Minibinder variants against a RimJ/RimL family N-acetyltransferase

The target is a RimJ/RimL family protein N-acetyltransferase from Microbacteriaceae.

Target sequence: MTVSTARLSLAKLSVVDFDAMWSIHADPLTNEFNPAGPLTDRAKAQRQFGEWLGHWHEHGFGYWTVRDADGIVGFTGIRFSTWNERTVLNLSYRYTPSAWGKGYATEGATAAVELWRAEHSEHPIIAYTTPGNIGSQKTALAVGLERRSDLDRVTGEALGDDIVFALGW

Starting binder sequence: SVEDYLKKRYEEVNKLLNPEEQKKLKKLYKGFRLKPGFSDEELIFIFEAFLARFLEYIEEKRKEK

In silico complex, binder last:
């Protein structure tokens, strides 16, 4: 399944996308605000990518591989998760640093919110990030999620607690 | 065949488990579907991730005892 936006192709994950996924998630620049740090362990990366493929296998939707005219630029989409014992759709977006500053995160996440609204709105959609990750926060707001400080999660991490943006809670 | 690969991997992991754990792995294996729309390589990738997650879970449970 492929969704097109003005500049992006959003496609079902394929096993050939693993190297790009790993490269992006291992990059220190994309992990500046990630308390878990870069995903440098190949076995952990393989497991995570397999779980993303498994979500597609089980549910028929999941995170997309995002391409512009020049190739793979990132990953975005929604998947089932749990927040405060409630089933939610977790919105995620992560892009290679060379693609930053083009509005791609907002463009891709807009398509993900449209999918949520059309097919999954019986469950809330959420995104969470850390207080210092202004870019992630701006993307969440730009696609219509609302700040929900009542849903924040205390983590005790040096980068701060999880702050939450949501719709349909 | 992908079915033969999955069966071999299931049997290899099963040998490392006690009877209670073997029941859990059997449920996971029997529940795994070879759905259309995925290549053999993708199905293997998914199954290996499920096995890895299962083994991590078993290790966590063994440490709690």
């Amino acid at each position: 399944m492929t969704v097109s936006t003005a500049r992006l192709s959003l496609a079902k994950l394929s096993v050939v996308d693993f190297d790009a996924m790993w490269s992006i998630h291992a990059d220190p620049l994309t992990n500046e605000f990630n308390p878990a740090g870069p995903l440098t362990d190949r076995a952990k990366a393989q497991r995570q990518f397999g779980e993303w493929l498994g979500h597609w296998h089980e549910h028929g939707f999941g995170y997309w591989t995002v391409r512009d005219a020049d190739g793979i630029v990132g990953f975005t989409g929604i998947r089932f998760s749990t927040w405060n014992e409630r089933t939610v759709l977790n919105l995620s977006y992560r892009y290679t640093p060379s693609a930053w500053g083009k509005g791609y995160a907002t463009e891709g996440a807009t398509a993900a919110v449209e999918l949520w609204r059309a097919e999954h709105s019986e469950h809330p959609i959420i995104a969470y990030t850390t207080p210092g990750n202004i870019g992630s926060q701006k993307t969440a707001l730009a696609v219509g999620l609302e700040r929900r400080s009542d849903l924040d999660r205390v983590t005790g991490e040096a980068l701060g607690d999880d702050i939450v943006f949501a719709l349909g809670w | 065949s992908v079915e033969d690969y999955l069966k071999k991997r299931y049997e290899e992991v099963n040998k490392l488990l006690n009877p209670e754990e073997q029941k859990k792995l059997k449920k996971l294996y029997k529940g795994f579907r070879l759905k259309p729309g995925f290549s053999d390589e993708e199905l293997i990738f998914i199954f290996e991730a499920f096995l890895a997650r299962f083994l991590e879970y078993i290790e966590e449970k063994r440490k709690e005892k």

All structures and binding effects here are computed, and none is measured.

The first mutant is G37->Y/R53->P. Binder G37, in a loop, makes a backbone hydrogen bond to target K12, and binder R53, in helix 3, grazes target R47 and E51. Per the model, the pair probably lowers affinity sharply. No reliable bound structure emerges. Proline may break the helix, and tyrosine may not suit a loop shaped around glycine. The starting design remains the running best.

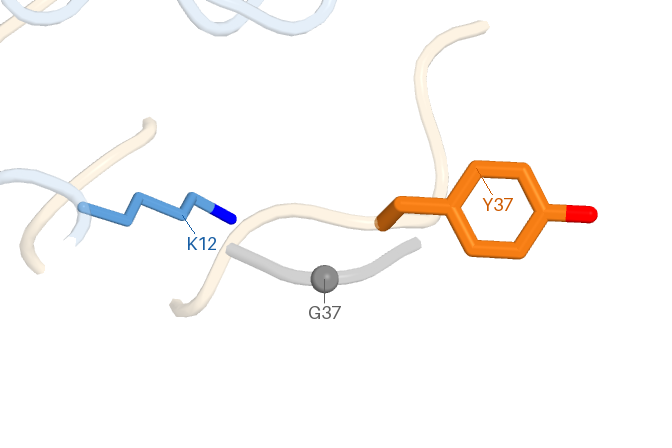
G37->Y beside target K12, with the old side chain gray, the new one orange and target residues blue. Throughout, dashed lines are the polar contacts of just the one model drawn; the text counts only contacts that most of the models share.

Next is R33->H/E42->L/I46->N/A49->E. Binder loop residue R33 hydrogen-bonds through its backbone to target H57. In helix 3, E42 hydrogen-bonds to target S14 and V15, I46 rests on target L53, G54 and H57, and A49 meets target R47 and G50. The computed binding call is a large loss. The binder cannot be placed with confidence. Removing the glutamate's hydrogen bonds while making a hydrophobic contact polar could account for this.

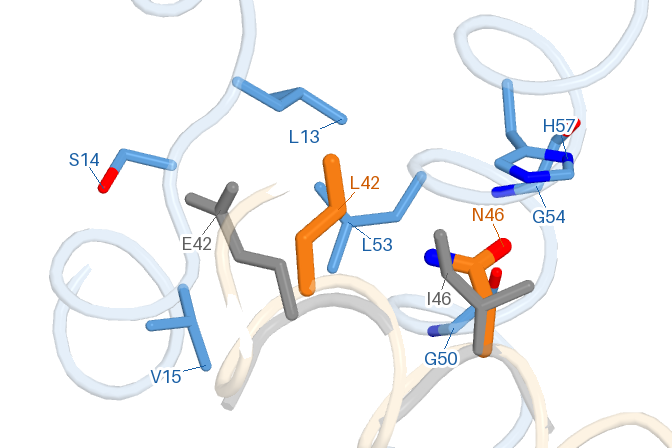
I46->N and E42->L near target S14, V15, L53, G54 and H57.

F38->H/F50->N replaces two binder phenylalanines. F38, in the loop, lies against target K12, W56 and H57, while F50, in helix 3, covers target G54. Predicted affinity is logged as much worsened. H38 retains only target H57, N50 has no stable contact, and binder E42 loses its hydrogen bond to target S14. The smaller, more polar ring probably fills the F38 site poorly, though either mutation could contribute.

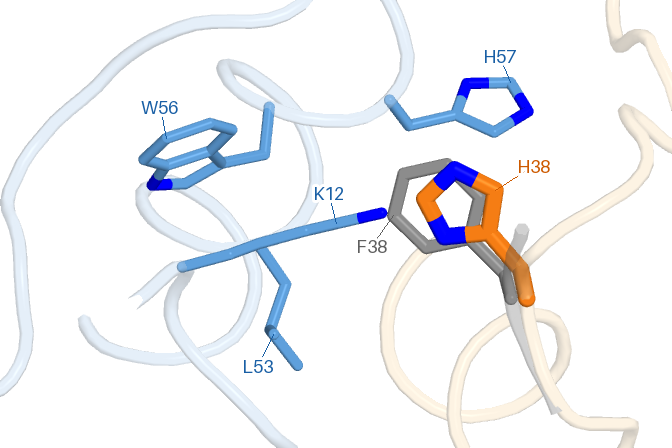
F38->H among target K12, L53, W56 and H57.

E56->D shortens a helix 3 side chain that forms a salt bridge with target R47. Bearing this substitution, the binder is expected to bind with about the same strength. D56 keeps the bridge, although binder A49 loses contact with target R47. Either acid seems able to reach the flexible arginine. The mutation is not carried forward.

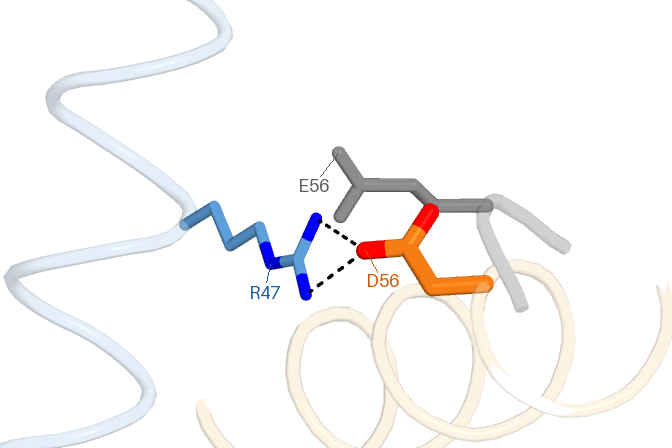
E56->D beside target R47.

In K35->Q/F38->E/E41->Y/R53->H, binder K35 starts out hydrogen-bonded to the target H57 backbone, and F38 sits against target K12, W56 and H57. Binder E41 contacts target V15, and R53 brushes target R47 and E51. If these mutations are engineered in, the target is predicted to find the binder a far looser partner. The bound arrangement is uncertain, with lost aromatic packing at position 38 one plausible cause.

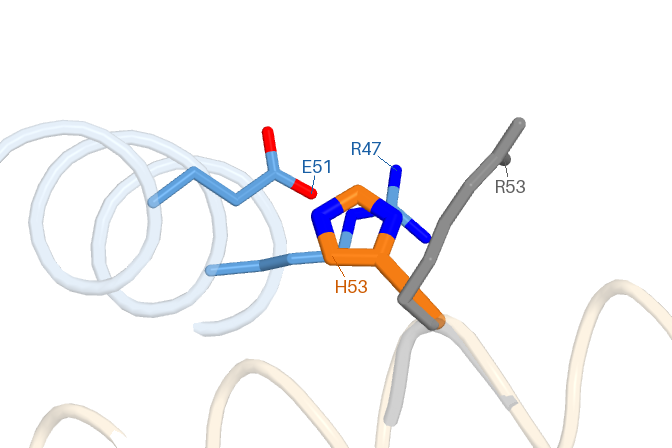
R53->H near target R47 and E51.

K35->F/G37->S/I46->P/A49->L alters loop residues bonded to target H57 and K12, along with helix residues lying against target L53, G54 and H57 (I46) and target R47 and G50 (A49). Per the model, the set probably lowers affinity greatly. No dependable complex results. Proline lacks the backbone amide hydrogen that a helix needs, so it may distort helix 3 just where it meets the target.

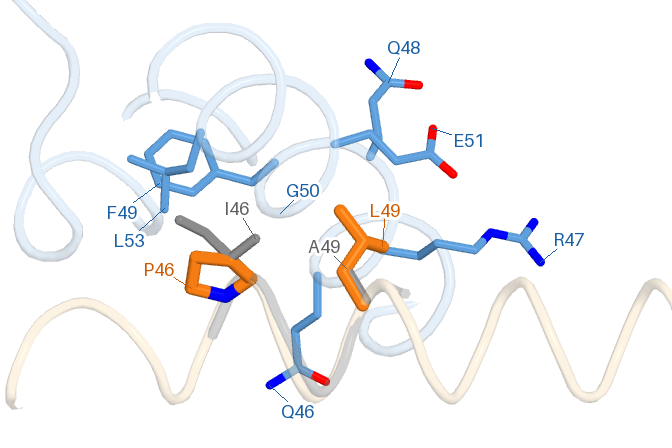
I46->P and A49->L facing target R47, G50, E51 and L53.

A49->H/F54->L lies wholly in helix 3. Binder A49 touches target R47 and G50, whereas F54 has no consistent target contact. The computed binding call is a gain. H49 keeps the alanine's partners and also reaches target E51, and binder E42 gains a salt bridge to target K12. Binder F45 gives up target F18 and Q46, and I46 gives up target G54. The helix may settle a little differently, but neither mutation can be credited alone. This mutant becomes the running best.

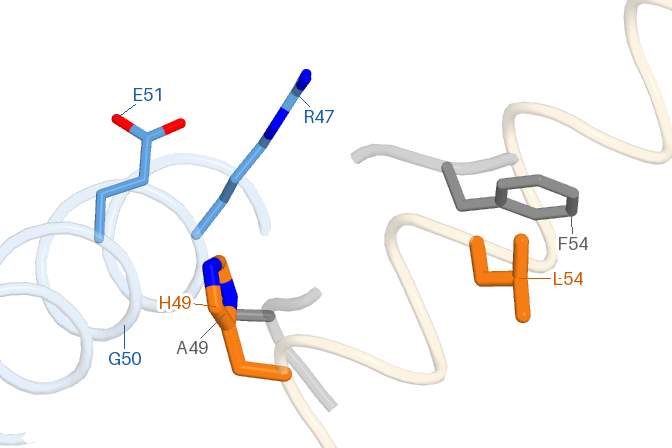
A49->H and F54->L with target R47, G50 and E51.

On that background comes K35->R/F38->D/E42->H/I46->Q. Binder K35 bonds to the backbone of target H57 and E58, and F38 meets target K12, W56 and H57. Binder E42 engages target K12, S14, V15 and L53, and I46 contacts target L53 and H57. Modelled affinity is logged as far worse. The binder has no trustworthy placement, plausibly because hydrophobic side chains turn polar while the charge paired with target K12 disappears.

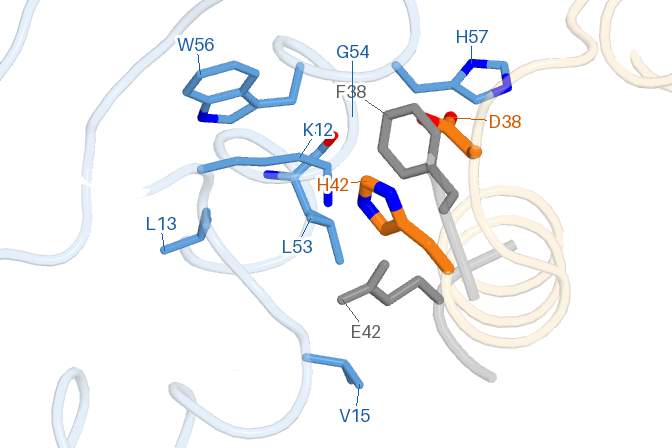
E42->H and F38->D near target K12, V15, L53, W56 and H57.

R33->Q/F38->E changes the binder loop, where R33 makes a backbone bond to target H57 and F38 nestles against target K12, W56 and H57. Bearing these substitutions, the binder is predicted to bind less strongly. Q33 only skims target H57. E38 touches and hydrogen-bonds to that histidine but leaves target K12 and W56, and binder E42 loses target L53. The new polar bond apparently does not repay the lost contacts.

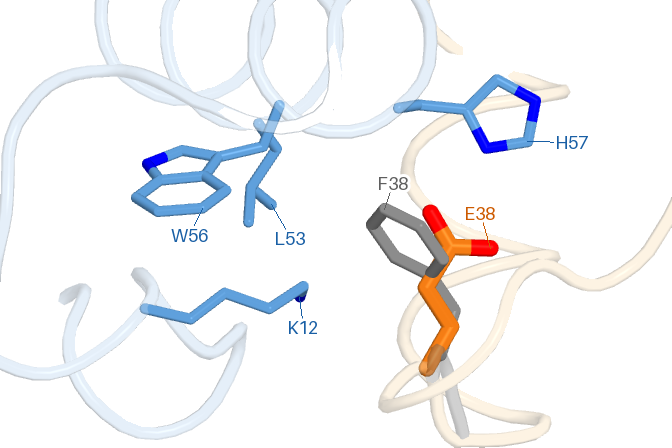
F38->E among target K12, L53, W56 and H57.

R33->N/K35->T/R53->Y/E56->D reaches both ends of the site. Binder R33 and K35 hydrogen-bond to target H57, and K35 also to target E58. Binder R53 pairs with target E51 while lying near the like-charged target R47, the partner of binder E56. With these mutations built in, the target is expected to find the binder a much looser partner. New contacts cannot be assigned reliably. E56->D alone is neutral in the starting design, so suspicion falls on the other three, each of which removes a positive charge.

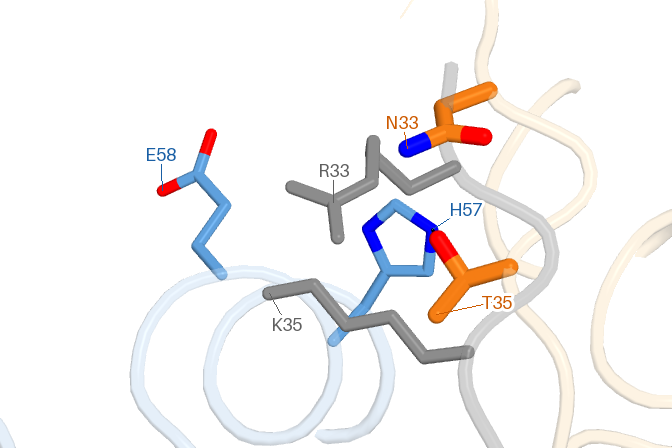
K35->T and R33->N beside target H57 and E58.

F38->A/E41->F removes the binder ring that meets target K12, W56 and H57, and puts a ring where E41 leans on target V15. Per the model, the pair probably lowers affinity by a wide margin. No convincing binding geometry is found. Alanine likely leaves a gap that a phenylalanine on the neighbouring helix cannot fill.

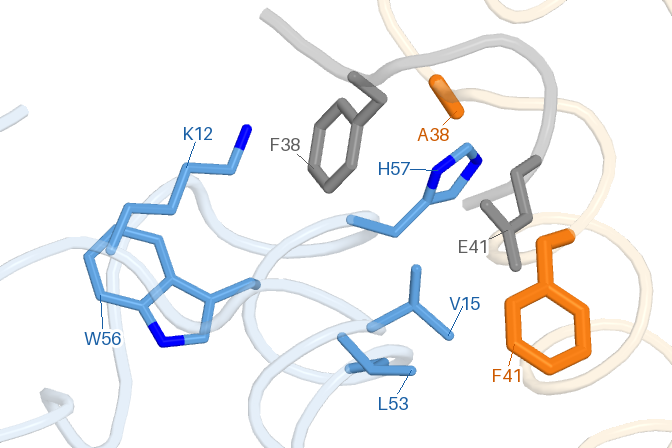
F38->A and E41->F with target K12, V15, L53, W56 and H57.

F38->L/F45->L/H49->G/L51->V makes four binder side chains smaller. F38 contacts target K12, W56 and H57, F45 contacts target V15, F49 and G50, and H49 contacts target R47, G50 and E51. L51 has no lasting target partner. The predicted binding call is a heavy loss. The complex is poorly defined. Packing probably thins at several places at once, and glycine may also loosen helix 3.

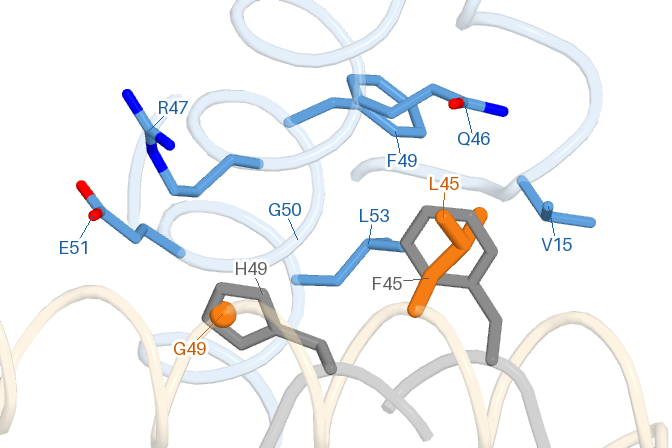
F45->L and H49->G facing target V15, R47, F49, G50 and E51.

F38->M/E42->L/L43->Q/I46->L again replaces the ring beside target W56, together with binder E42, which bonds to target K12, S14 and V15. Binder L43 just reaches target H57, and I46 lies on target L53 and H57. Computed affinity is logged as greatly worsened. The model does not settle on a bound position. Leucine cannot reproduce the polar bonds of the E42 side chain, which may matter alongside the altered hydrophobic shapes.

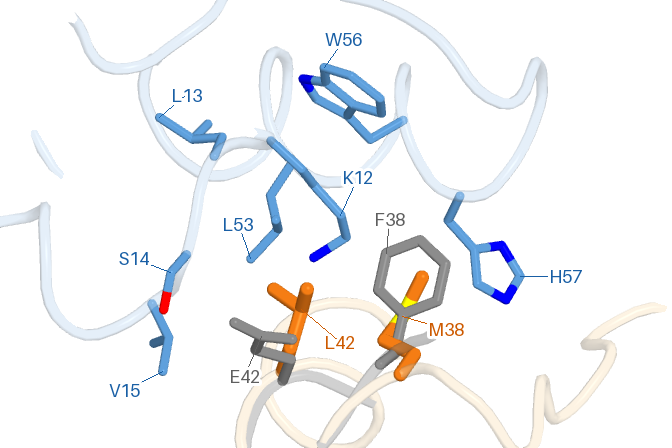
E42->L and F38->M near target K12, S14, V15, W56 and H57.

E56->Y swaps the binder acid paired with target R47 for a neutral aromatic residue. Bearing this substitution, the binder is modelled to bind less strongly. Y56 holds no steady contact, and binder R53 no longer sits close to target R47. Easing that repulsion apparently does not make up for the missing salt bridge. Since aspartate is tolerated here, negative charge looks like the useful property.

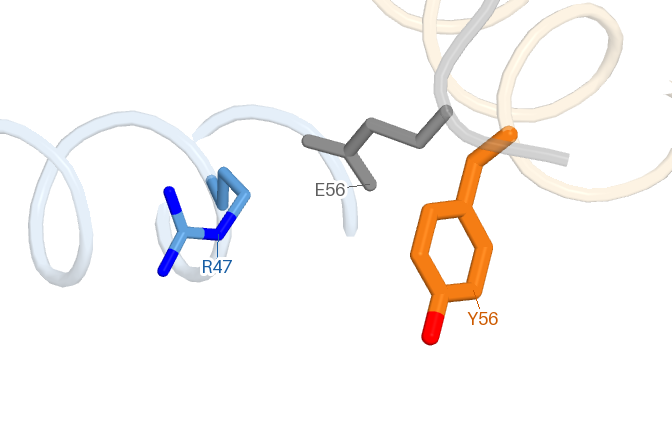
E56->Y beside target R47.

F32->M/F38->Y/E42->D/F45->Y keeps each residue in a similar chemical class. Binder loop residues F32 and F38 both touch target H57, with F38 also against target K12 and W56. Binder E42 bonds to target K12, S14 and V15, and F45 meets target V15, F49 and G50. If the set is engineered in, the predicted result is a far looser partner. No credible complex is available to explain it. Added hydroxyls may crowd snug sites, or the shorter acid may fall short of its partners.

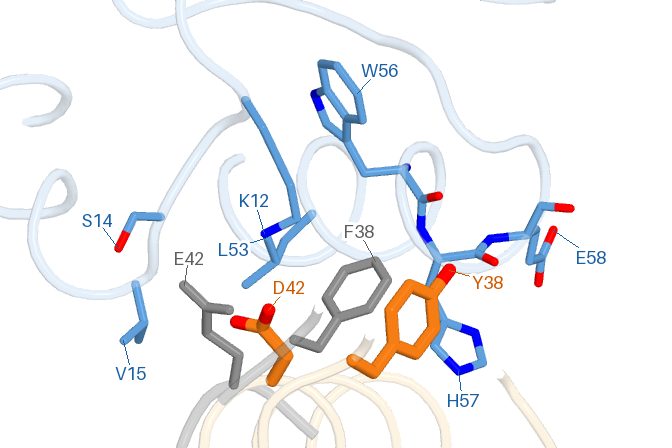
E42->D and F38->Y near target K12, S14, V15, W56 and H57.

F50->H changes the helix 3 ring that, in the running best, lies over target G54 and E58. Per the model, this mutation probably boosts affinity. H50 makes no persistent target contact, so the contacts do not explain the gain. A more polar residue may simply be better suited to a spot beside the acidic target E58. The mutation joins A49->H/F54->L in the running best.

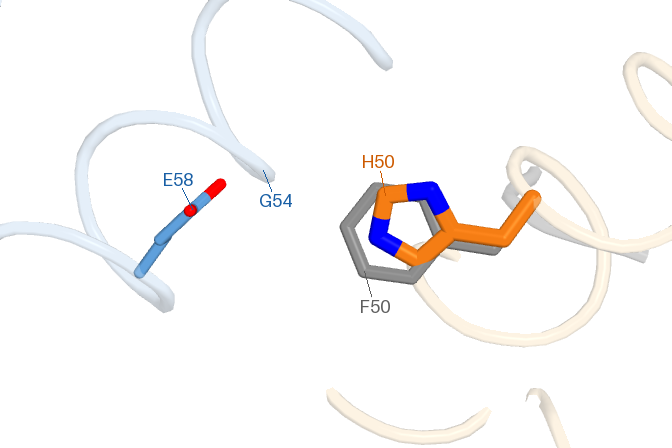
F50->H beside target G54 and E58.

H49->A/H50->R replaces both binder histidines. H49 touches target R47, G50 and E51, and H50 has no regular partner. The computed binding call is a loss. A49 no longer reaches target E51, while R50 hydrogen-bonds to the target G54 backbone and binder F45 regains target F18, Q46 and L53. Elsewhere, binder F32 loses target H57, K35 loses its bond to target E58, and E42 loses its bridge to target K12. Those losses seem to outweigh the additions, and the running best stands.

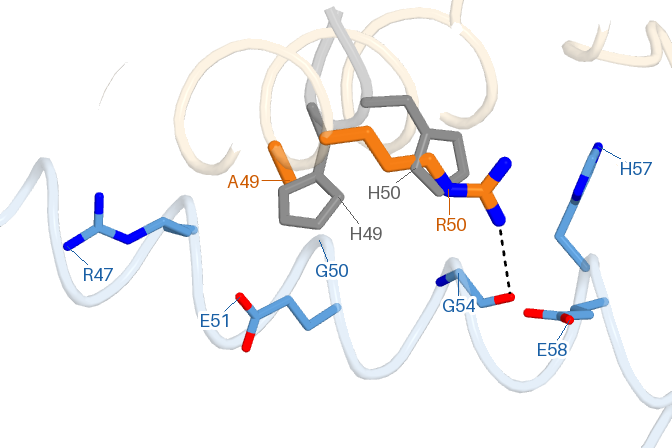
H49->A and H50->R with target R47, G50, E51, G54, H57 and E58.

F45->L/H49->A/H50->R/E56->D repeats those two mutations, trims binder F45 where it meets target V15, F49 and G50, and shortens the acid paired with target R47. Predicted affinity is logged as improved, and all four mutations enter the running best. L45 now rests on target L53, and A49 on target G50 and E51. R50 hydrogen-bonds to target H57 as well as the G54 backbone, D56 keeps the salt bridge, and binder A52 gains contact with target R47. The K35 bond to target E58 and the E42 bridge to target K12 are again lost.

Only F45->L/E56->D separates this mutant from the previous one, so that pair turns a predicted loss into a gain on this background. The smaller leucine may let the helix seat so that R50 reaches target H57, though its effect is not isolated.

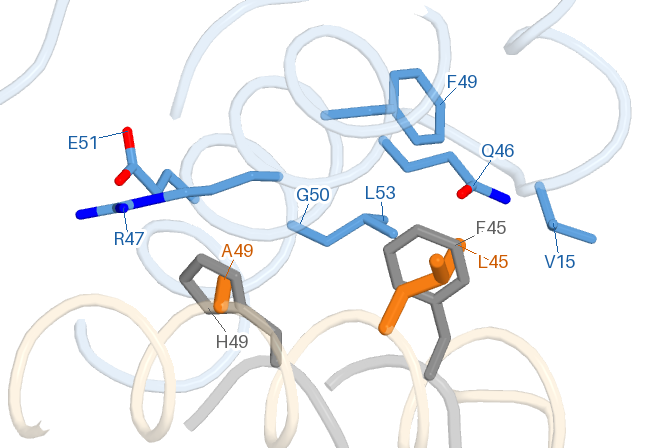
F45->L and H49->A facing target V15, R47, F49, G50, E51 and L53.

In R33->A/G37->D/L43->S/A52->D, binder R33 and G37 begin with backbone bonds to target H57 and K12, respectively. Binder L43 lightly contacts target H57, and A52 abuts target R47. Bearing these substitutions, the binder is predicted to bind far less strongly. A33 and S43 have no stable contacts, D37 only grazes target H57, binder K35 lets go of that histidine, and F38 loses target K12. D52 touches target R47 without a salt bridge. Binder L45 gains target F49 and R50 pairs with target E58, but the loop's partial release probably costs more.

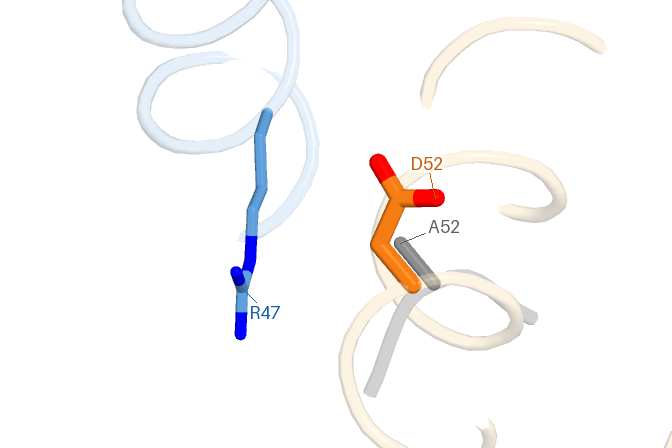
A52->D beside target R47.

The overall best is the mutant made by F45->L/H49->A/H50->R/E56->D. It differs from the start by F45->L/F50->R/F54->L/E56->D and is predicted to bind far better, with a confidently modelled interface.

Final binder sequence: SVEDYLKKRYEEVNKLLNPEEQKKLKKLYKGFRLKPGFSDEELILIFEARLARLLDYIEEKRKEK

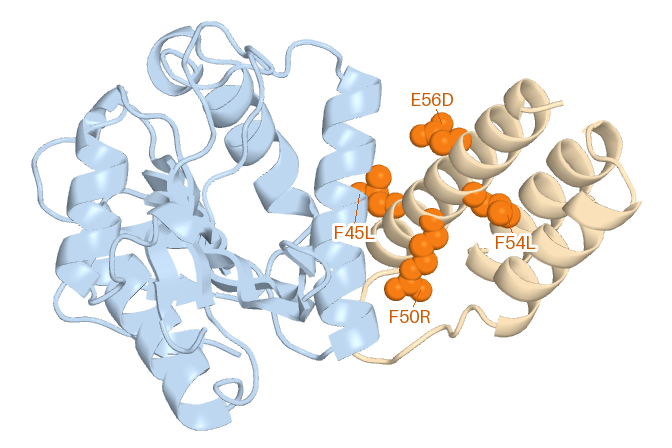
The whole final complex, with the target pale blue, the binder pale orange and side chains that differ from the start as orange spheres.

The predictions favor a binder whose loop holds target K12, W56 and H57, using backbone bonds from R33 and G37, a hydrogen bond from K35 and the phenyl ring of F38. In helix 3 they favor E42 bonded to target S14 and V15, and a hydrophobic I46 against target L53, G54 and H57. Every mutant altering these binder residues fares worse, although none is changed alone.

Along the rest of the helix, the favored combination is leucine at 45 against target L53, alanine at 49 over target G50, and arginine at 50 bonded to target G54 and H57. These positions appear interdependent, since histidines at 49 and 50 do better while F45 and E56 remain. Binder R53 pairs with target E51, and target R47 is met by A52 and an acid of either length at 56. The predictions argue against losing that acid and, on the evidence of combined mutations, against replacing F38, disturbing G37, removing E42's polar bonds, or putting proline or glycine into helix 3.